# A minibinder for an actinomycete CBM13 protein

Target, an alpha-galactosidase CBM13 domain-containing protein from Actinomycetes (possibly a single domain of it): MRNIGGSEQAAMVFPDVVVPDGGEHTLYLDYTVNGTRSFQVSVNGGPAAKVTVTDTGNTTPRTTSLPVTLKPGANTIRISNDTESAPDLDRISVS

Starting minibinder, 63 residues: GTTEYLARLDPDDPDRLYVVRETEDDGVITVTVRDADTDEPVPFTVIDIDFDPDGRPRIRNRA

Here is the predicted structure of the unmutated complex.
Amino acid sequence: MRNIGGSEQAAMVFPDVVVPDGGEHTLYLDYTVNGTRSFQVSVNGGPAAKVTVTDTGNTTPRTTSLPVTLKPGANTIRISNDTESAPDLDRISVS
Amino acid sequence: GTTEYLARLDPDDPDRLYVVRETEDDGVITVTVRDADTDEPVPFTVIDIDFDPDGRPRIRNRA
């Protein structure tokens, strides 16, 4: 069970997300959730973007996406929710 | 604490193994991925987590 959310300290951090080119990329999140929850996503310590999703709590992940601005090379992506539990994160990828 | 497990993450090379490291400190889980053979960091991180019937994630370090 992933314990993302409920406080500013409850987060999942991916500090080694590597892309060859800087600029706009798409971040994909595969998740499971029972009800409506949200991810807060920040890149390289920047402002958090909120992504809200809804599902029925089954075990088959769904996918959501958001645009992110990345540096060439390594980037840090932080996934959190400072007020409630986030969805359970199954997979993260960048295109 | 630190947990590592092996995973297959590349659909274009489905037999290739990666090491996923999860480090938890004060509610923050930091996730890194490296190639199991070369020990180099991996672009485009993909994490696949199995849940046991009791809802807890399990580490698949069975290699």
């Amino acid at each position: 069970m992933r314990n993302i959310g409920g406080s500013e300290q409850a987060a999942m951090v991916f500090p080694d997300v590597v892309v060859p080119d800087g600029g706009e990329h798409t971040l994909y999140l595969d998740y499971t959730v029972n009800g409506t929850r949200s991810f807060q996503v920040s890149v390289n310590g920047g402002p958090a973007a909120k992504v809200t999703v809804t599902d029925t709590g089954n075990t088959t992940p769904r996918t959501t996406s958001l645009p992110v601005t990345l540096k060439p090379g390594a980037n840090t992506i932080r996934i959190s929710n400072d007020t409630e539990s986030a969805p359970d994160l199954d997979r993260i990828s960048v295109s | 604490g630190t947990t590592e497990y092996l995973a297959r993450l590349d659909p274009d090379d489905p037999d290739r193994l990666y090491v996923v490291r999860e480090t938890e400190d004060d509610g923050v889980i930091t996730v890194t991925v490296r190639d199991a053979d070369t020990d180099e960091p991996v672009p485009f991180t993909v994490i696949d987590i199995d849940f046991d019937p009791d809802g807890r994630p399990r580490i698949r370090n069975r290699a």

The site comprises two target strands, A11 to F14 and L89 to S95, along with nearby loops and the N-terminus. At the start, binder strand 3 makes backbone hydrogen bonds with target A11 and V13, and binder D48 on strand 4 forms a salt bridge with target R91.

Every structure and binding outcome here is computed, and none is measured in an assay. Each step alters the running best, initially the starting design. Residues belong to the binder unless labelled as the target's.

## Strands 3 and 4

Step 1. How would Y5->W + D50->L change the modelled interaction?

Prediction: It would strengthen it, and both swaps are kept. On strand 4, L50 packs against target R91, where D50 had no steady contact. Leucine may suit the nonpolar stem of arginine. T32, R34 and P41 also pick up target D16. Position 5, on strand 1, has no steady contact either way, but neither swap is tested alone.

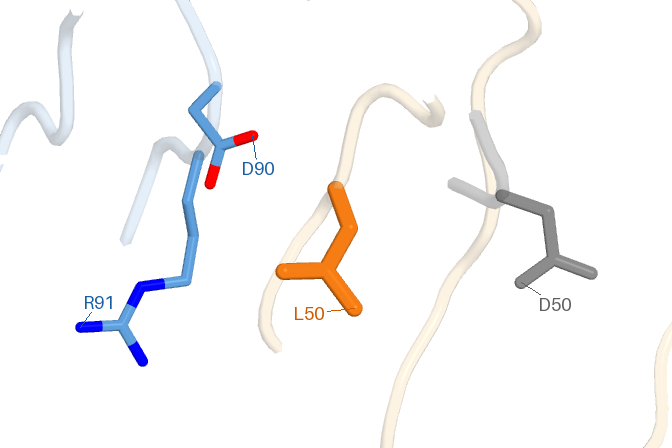
D50->L near target D90 and R91, with the old binder overlaid on the new pose: old side chain gray, new orange, target blue. Here and below, any dashes link polar atoms that lie close in one sampled model; only those that persist from model to model count as bonds in the text.

Step 2. Does I49->Y enhance predicted binding?

Prediction: No, it reduces it. I49, on strand 4, sits against target F14 and I92 and pairs its backbone with the latter. Tyrosine yields no reliable pose, perhaps because its ring is too large for the space.

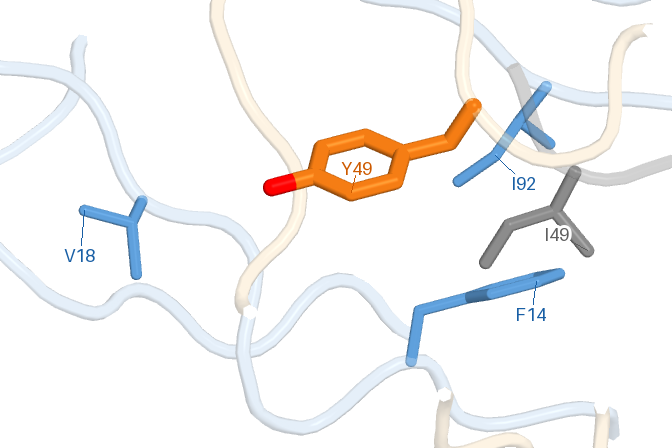
I49->Y with target F14, V18 and I92.

Step 3. Assume I29->L + R34->T are introduced. Is binding predicted to drop?

Prediction: Yes, it drops. On strand 3, L29 keeps its backbone bonds and its packing on target M12, but trades target R2 for Q9. Short, neutral T34 loses the salt bridge to target D16. That loss is a plausible cause, though either swap could contribute.

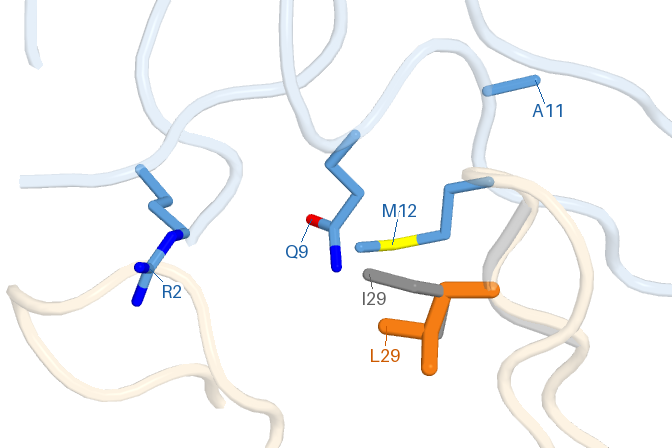
I29->L with target R2, Q9, A11 and M12.

## The loops and the C-terminus

Step 4. Imagine a binder differing from the running best only by G27->L. How would its modelled affinity compare?

Prediction: Much lower. G27, in the loop before strand 3, makes a backbone hydrogen bond with target A11. Leucine leaves no convincing pose. The turn may need a backbone shape that glycine adopts most easily.

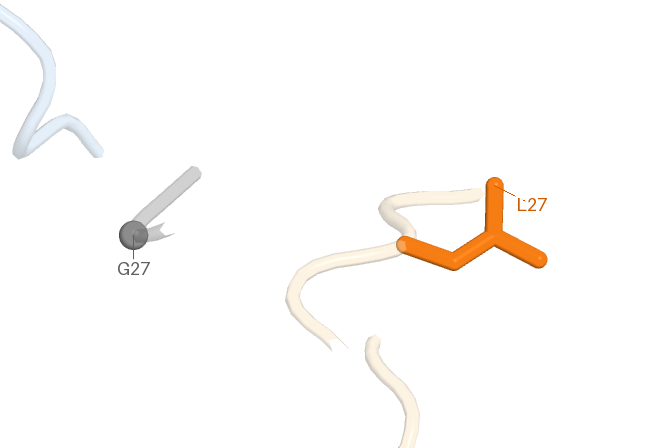
G27->L overlaid on the earlier pose, with no target residue near enough to draw.

Step 5. Does R62->H give better predicted affinity than the running best has?

Prediction: Yes, better, and H62 is carried forward. Near the C-terminus, histidine keeps arginine's hydrogen bond to the target V94 backbone and adds one to target S93. Its compact ring, able to donate or accept, may fit this polar edge better.

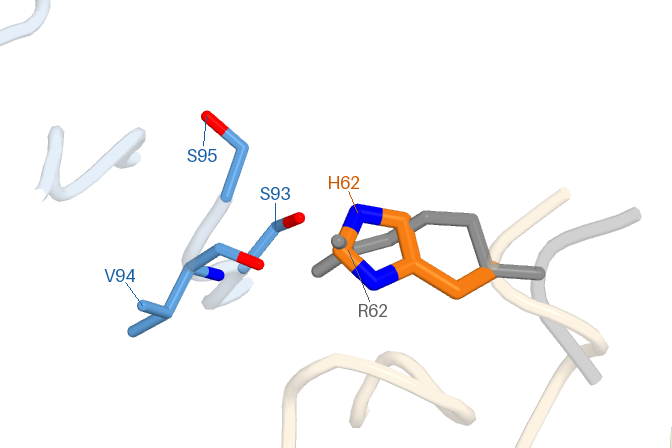
R62->H with target S93, V94 and S95.

Step 6. How would D54->M change the modelled interaction?

Prediction: It would weaken it greatly. Loop residue D54 only grazes target M1, yet methionine gives no dependable pose. The contacts do not explain this, though aspartate often stabilizes turns.

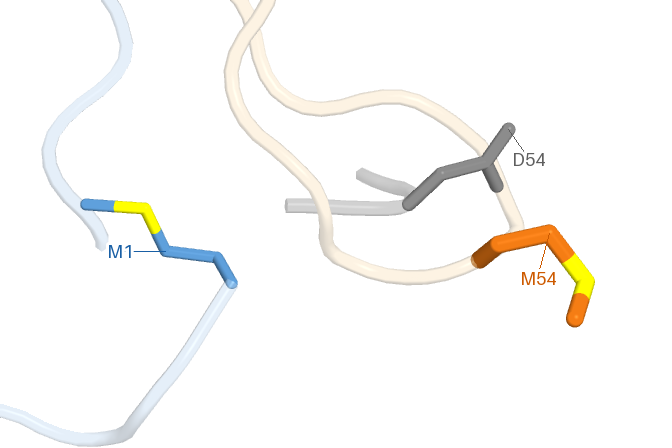
D54->M overlaid on the earlier pose, near target M1.

## Side chains around target F14 and R91

Step 7. Does V31->E enhance predicted binding?

Prediction: No, it reduces it sharply. V31, on strand 3, pairs with the target V13 backbone and rests against target F14. With glutamate, no trustworthy pose emerges, probably because burying a charge beside that ring is costly.

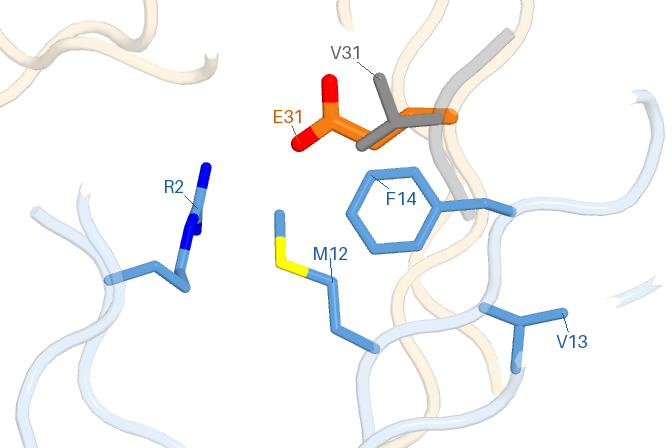
V31->E with target R2, M12, V13 and F14.

Step 8. Assume E24->D + F51->M are introduced. Is binding predicted to drop?

Prediction: Yes, steeply. On strand 4, F51 spans target M1, M12, F14, L89 and D90. Methionine retains only target F14 and D90, suggesting that a broad ring fills this patch better. Position 24, on strand 2, has no steady contact before or after, but its effect is not isolated.

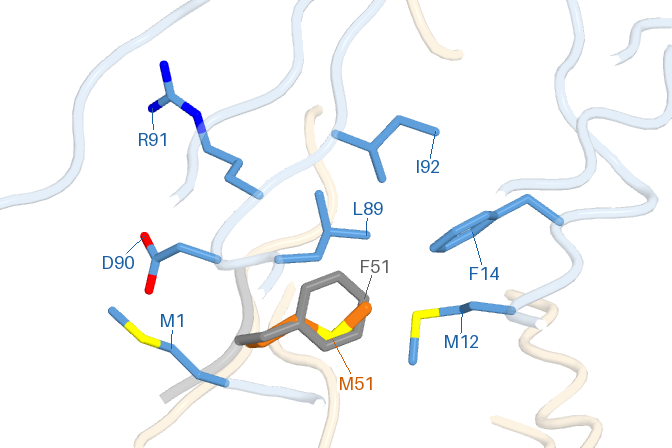
F51->M with target M1, M12, F14 and L89 to I92.

Step 9. Imagine only D48->S is changed. How would modelled affinity compare?

Prediction: Far lower. Serine still touches target R91, but loses aspartate's salt bridge to it and the hydrogen bond to target S93. This spot appears to need the carboxylate's charge and reach.

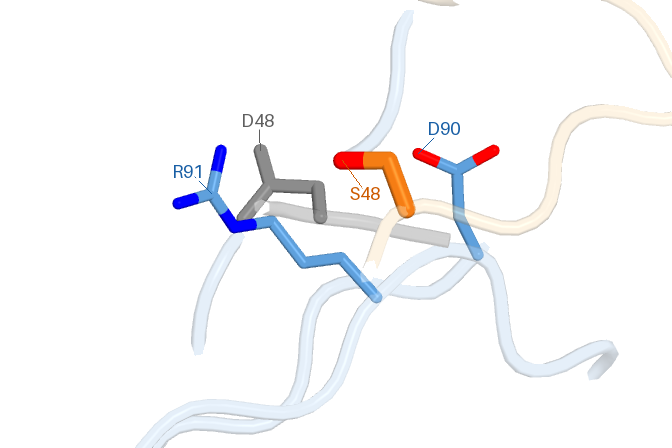
D48->S near target D90 and R91, with the old binder overlaid on the new pose.

## Strand 2 and the surrounding loops

Step 10. Does F44->Y give better predicted affinity?

Prediction: No, much poorer. Loop residue F44 packs against target V17 and V94 and makes a backbone bond with target V18. Tyrosine keeps target V17 but shifts toward target F14 and D16, losing the rest. Its hydroxyl may be unwelcome between the valines.

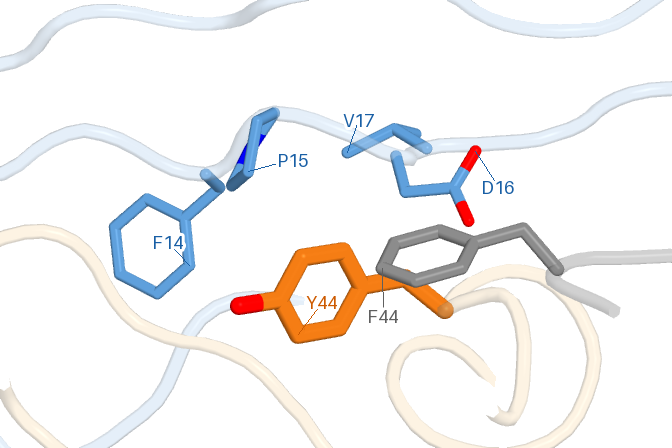
F44->Y near target F14 to V17, with the old binder overlaid on the new pose.

Step 11. How would V20->L change the modelled interaction?

Prediction: It would strengthen it greatly, so L20 joins the running best. Neither side chain at this strand 2 position makes steady target contact. Elsewhere, V31 gains target M12 and T45 gains target P20, while I49 loses its packing on target I92. The benefit looks indirect, perhaps arising within the binder's own fold.

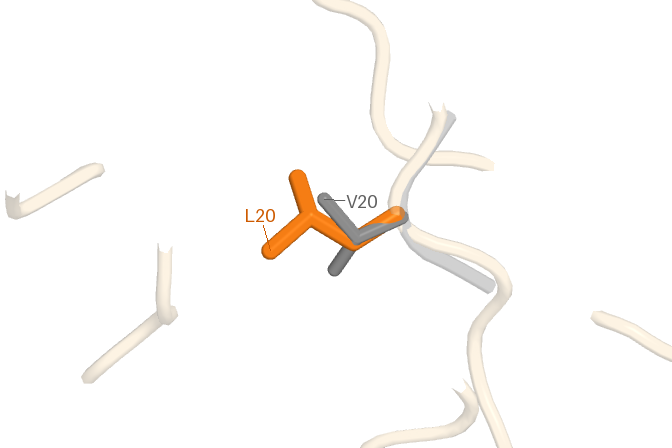
V20->L, with no target residue near enough to draw.

Step 12. Does P41->V + D52->Y enhance predicted binding?

Prediction: No, it reduces it severely. Loop residue P41 lies against target D16 and V18, while D52 on strand 4 makes a backbone bond with target M1. The variant has no reliable pose. Lost proline rigidity, added tyrosine bulk or both could be responsible.

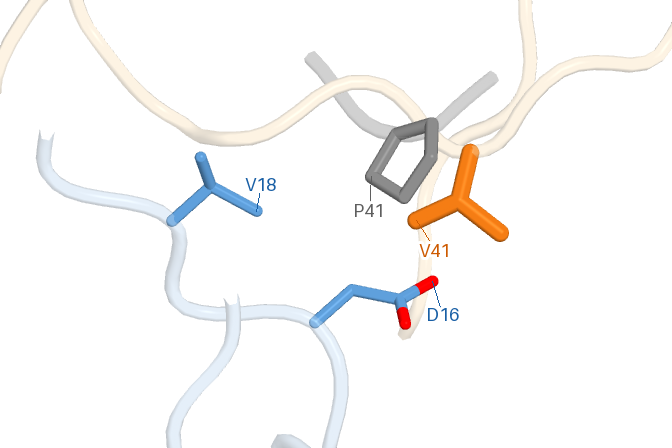
P41->V overlaid on the earlier pose, near target D16 and V18.

Step 13. Assume E22->Q is introduced. Is binding predicted to drop?

Prediction: No, it stays about level, and E22 remains. Neutral glutamine gives up strand 2's salt bridge with target R2 and merely brushes target M1. That bridge seems to contribute little.

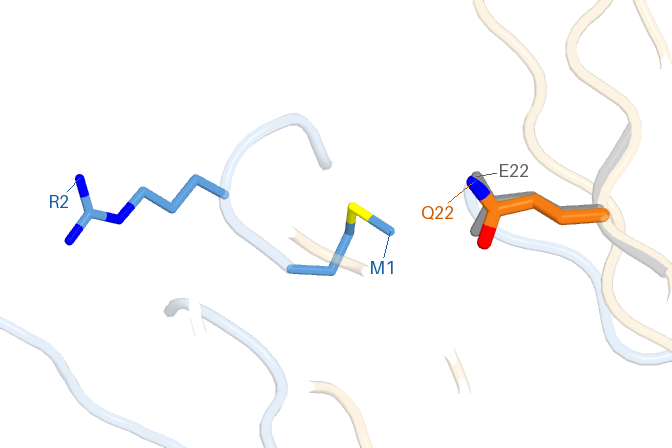
E22->Q with target M1 and R2.

Step 14. Imagine only G27->V is changed. How would modelled affinity compare?

Prediction: Far lower. As with leucine, no convincing pose remains in which to make the backbone bond to target A11. This supports the idea that the turn depends on glycine's flexibility.

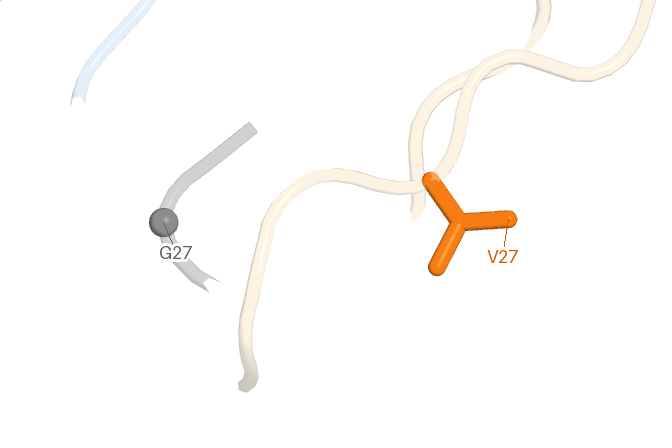
G27->V overlaid on the earlier pose, with no target residue near enough to draw.

Step 15. Does E22->K + V31->N give better predicted affinity?

Prediction: No, far poorer. N31 keeps the target V13 backbone bond and target F14 contact, but loses target M12. K22 loses the bridge to target R2, and the backbone bonds to target M1 disappear. A polar residue at 31 is suspect, given step 7, but lysine might also repel target R2.

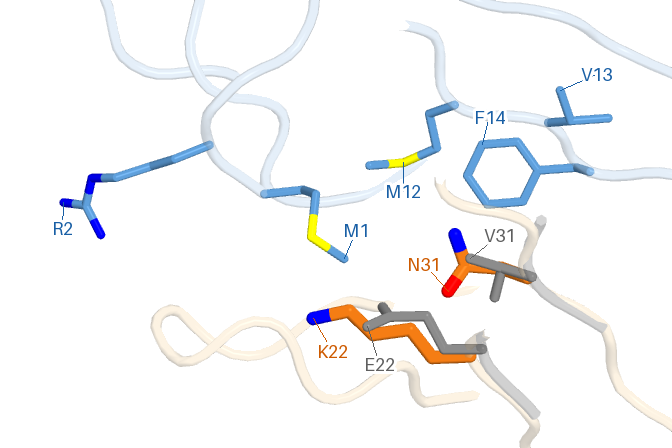
E22->K + V31->N with target M1, R2 and M12 to F14.

Step 16. How would E22->Y change the modelled interaction?

Prediction: It likely wouldn't change it much, and the running best stands. Tyrosine makes no steady target contact, so once again the bridge to target R2 appears dispensable.

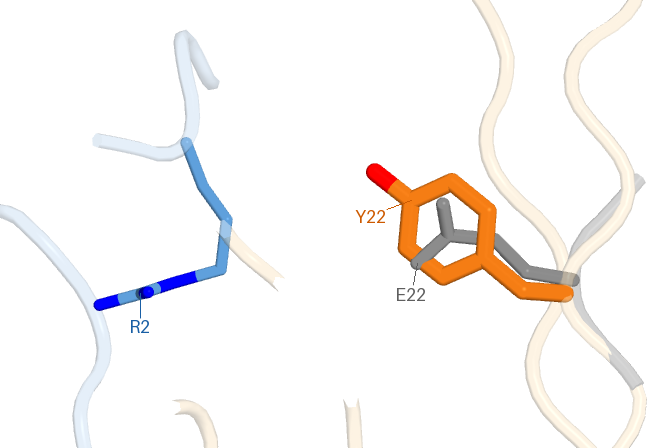
E22->Y with target R2.

## Around target M1, M12 and F14

Step 17. Does V31->I + P53->D enhance predicted binding?

Prediction: Yes, it does, and both swaps are kept. I31 preserves valine's backbone bond and its packing on target M12 and F14, and its extra carbon may fill the space better. Loop position 53 only skims target M1 either way. R60 also no longer sits close to the like charge of target R91. The credit cannot be divided between the swaps.

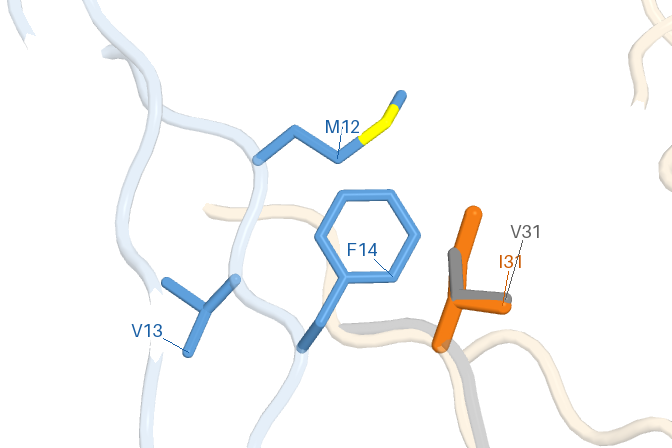
V31->I with target M12, V13 and F14.

Step 18. Assume F51->I + H62->Y are introduced. Is binding predicted to drop?

Prediction: Yes, heavily. I51 holds only target D90, losing phenylalanine's contacts with target M1, R2, M12, F14 and L89. Y62 loses the hydrogen bond to target S93, as does D48. Both swaps remove contacts, so either may be responsible.

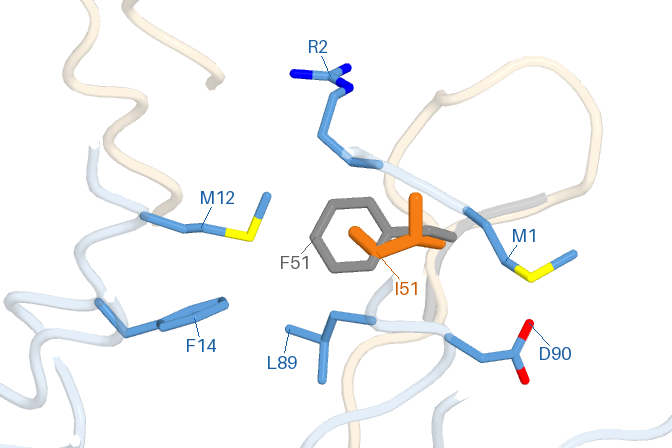
F51->I with target M1, R2, M12, F14, L89 and D90.

## What this target wants

The best design comes from step 17 and carries Y5->W + V20->L + V31->I + D50->L + P53->D + R62->H. It is predicted to bind far better than the start, with a confidently modelled interface.

Final sequence: GTTEWLARLDPDDPDRLYVLRETEDDGVITITVRDADTDEPVPFTVIDILFDDDGRPRIRNHA

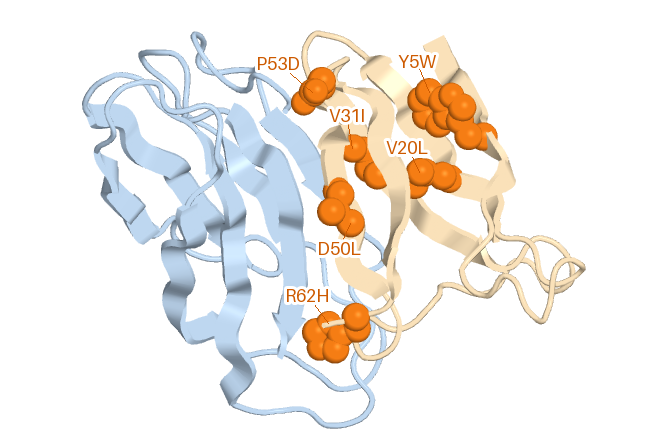
The final complex, with the target pale blue, the binder pale orange and side chains changed from the start as orange spheres.

The predictions favor backbone pairing along two edges: strand 3 with target A11 and V13, and strand 4 with target D90 and I92. Around target M12 and F14, they favor nonpolar side chains: isoleucine or valine at 31, isoleucine at 49 and probably phenylalanine at 51, which is only tested in paired swaps. F44 suits target V17 and V94.

Among polar contacts, they favor D48 against target R91 and H62 against target S93. L50 beside target R91 and R34 opposite target D16 are plausible supports, though neither is isolated. Away from direct contact, leucine is preferred at 20, while position 22 tolerates glutamine or tyrosine.

The predictions argue against replacing G27 with a bulky side chain, putting a charge at 31, using tyrosine at 44 or 49, removing the carboxylate at 48, or placing methionine at 54.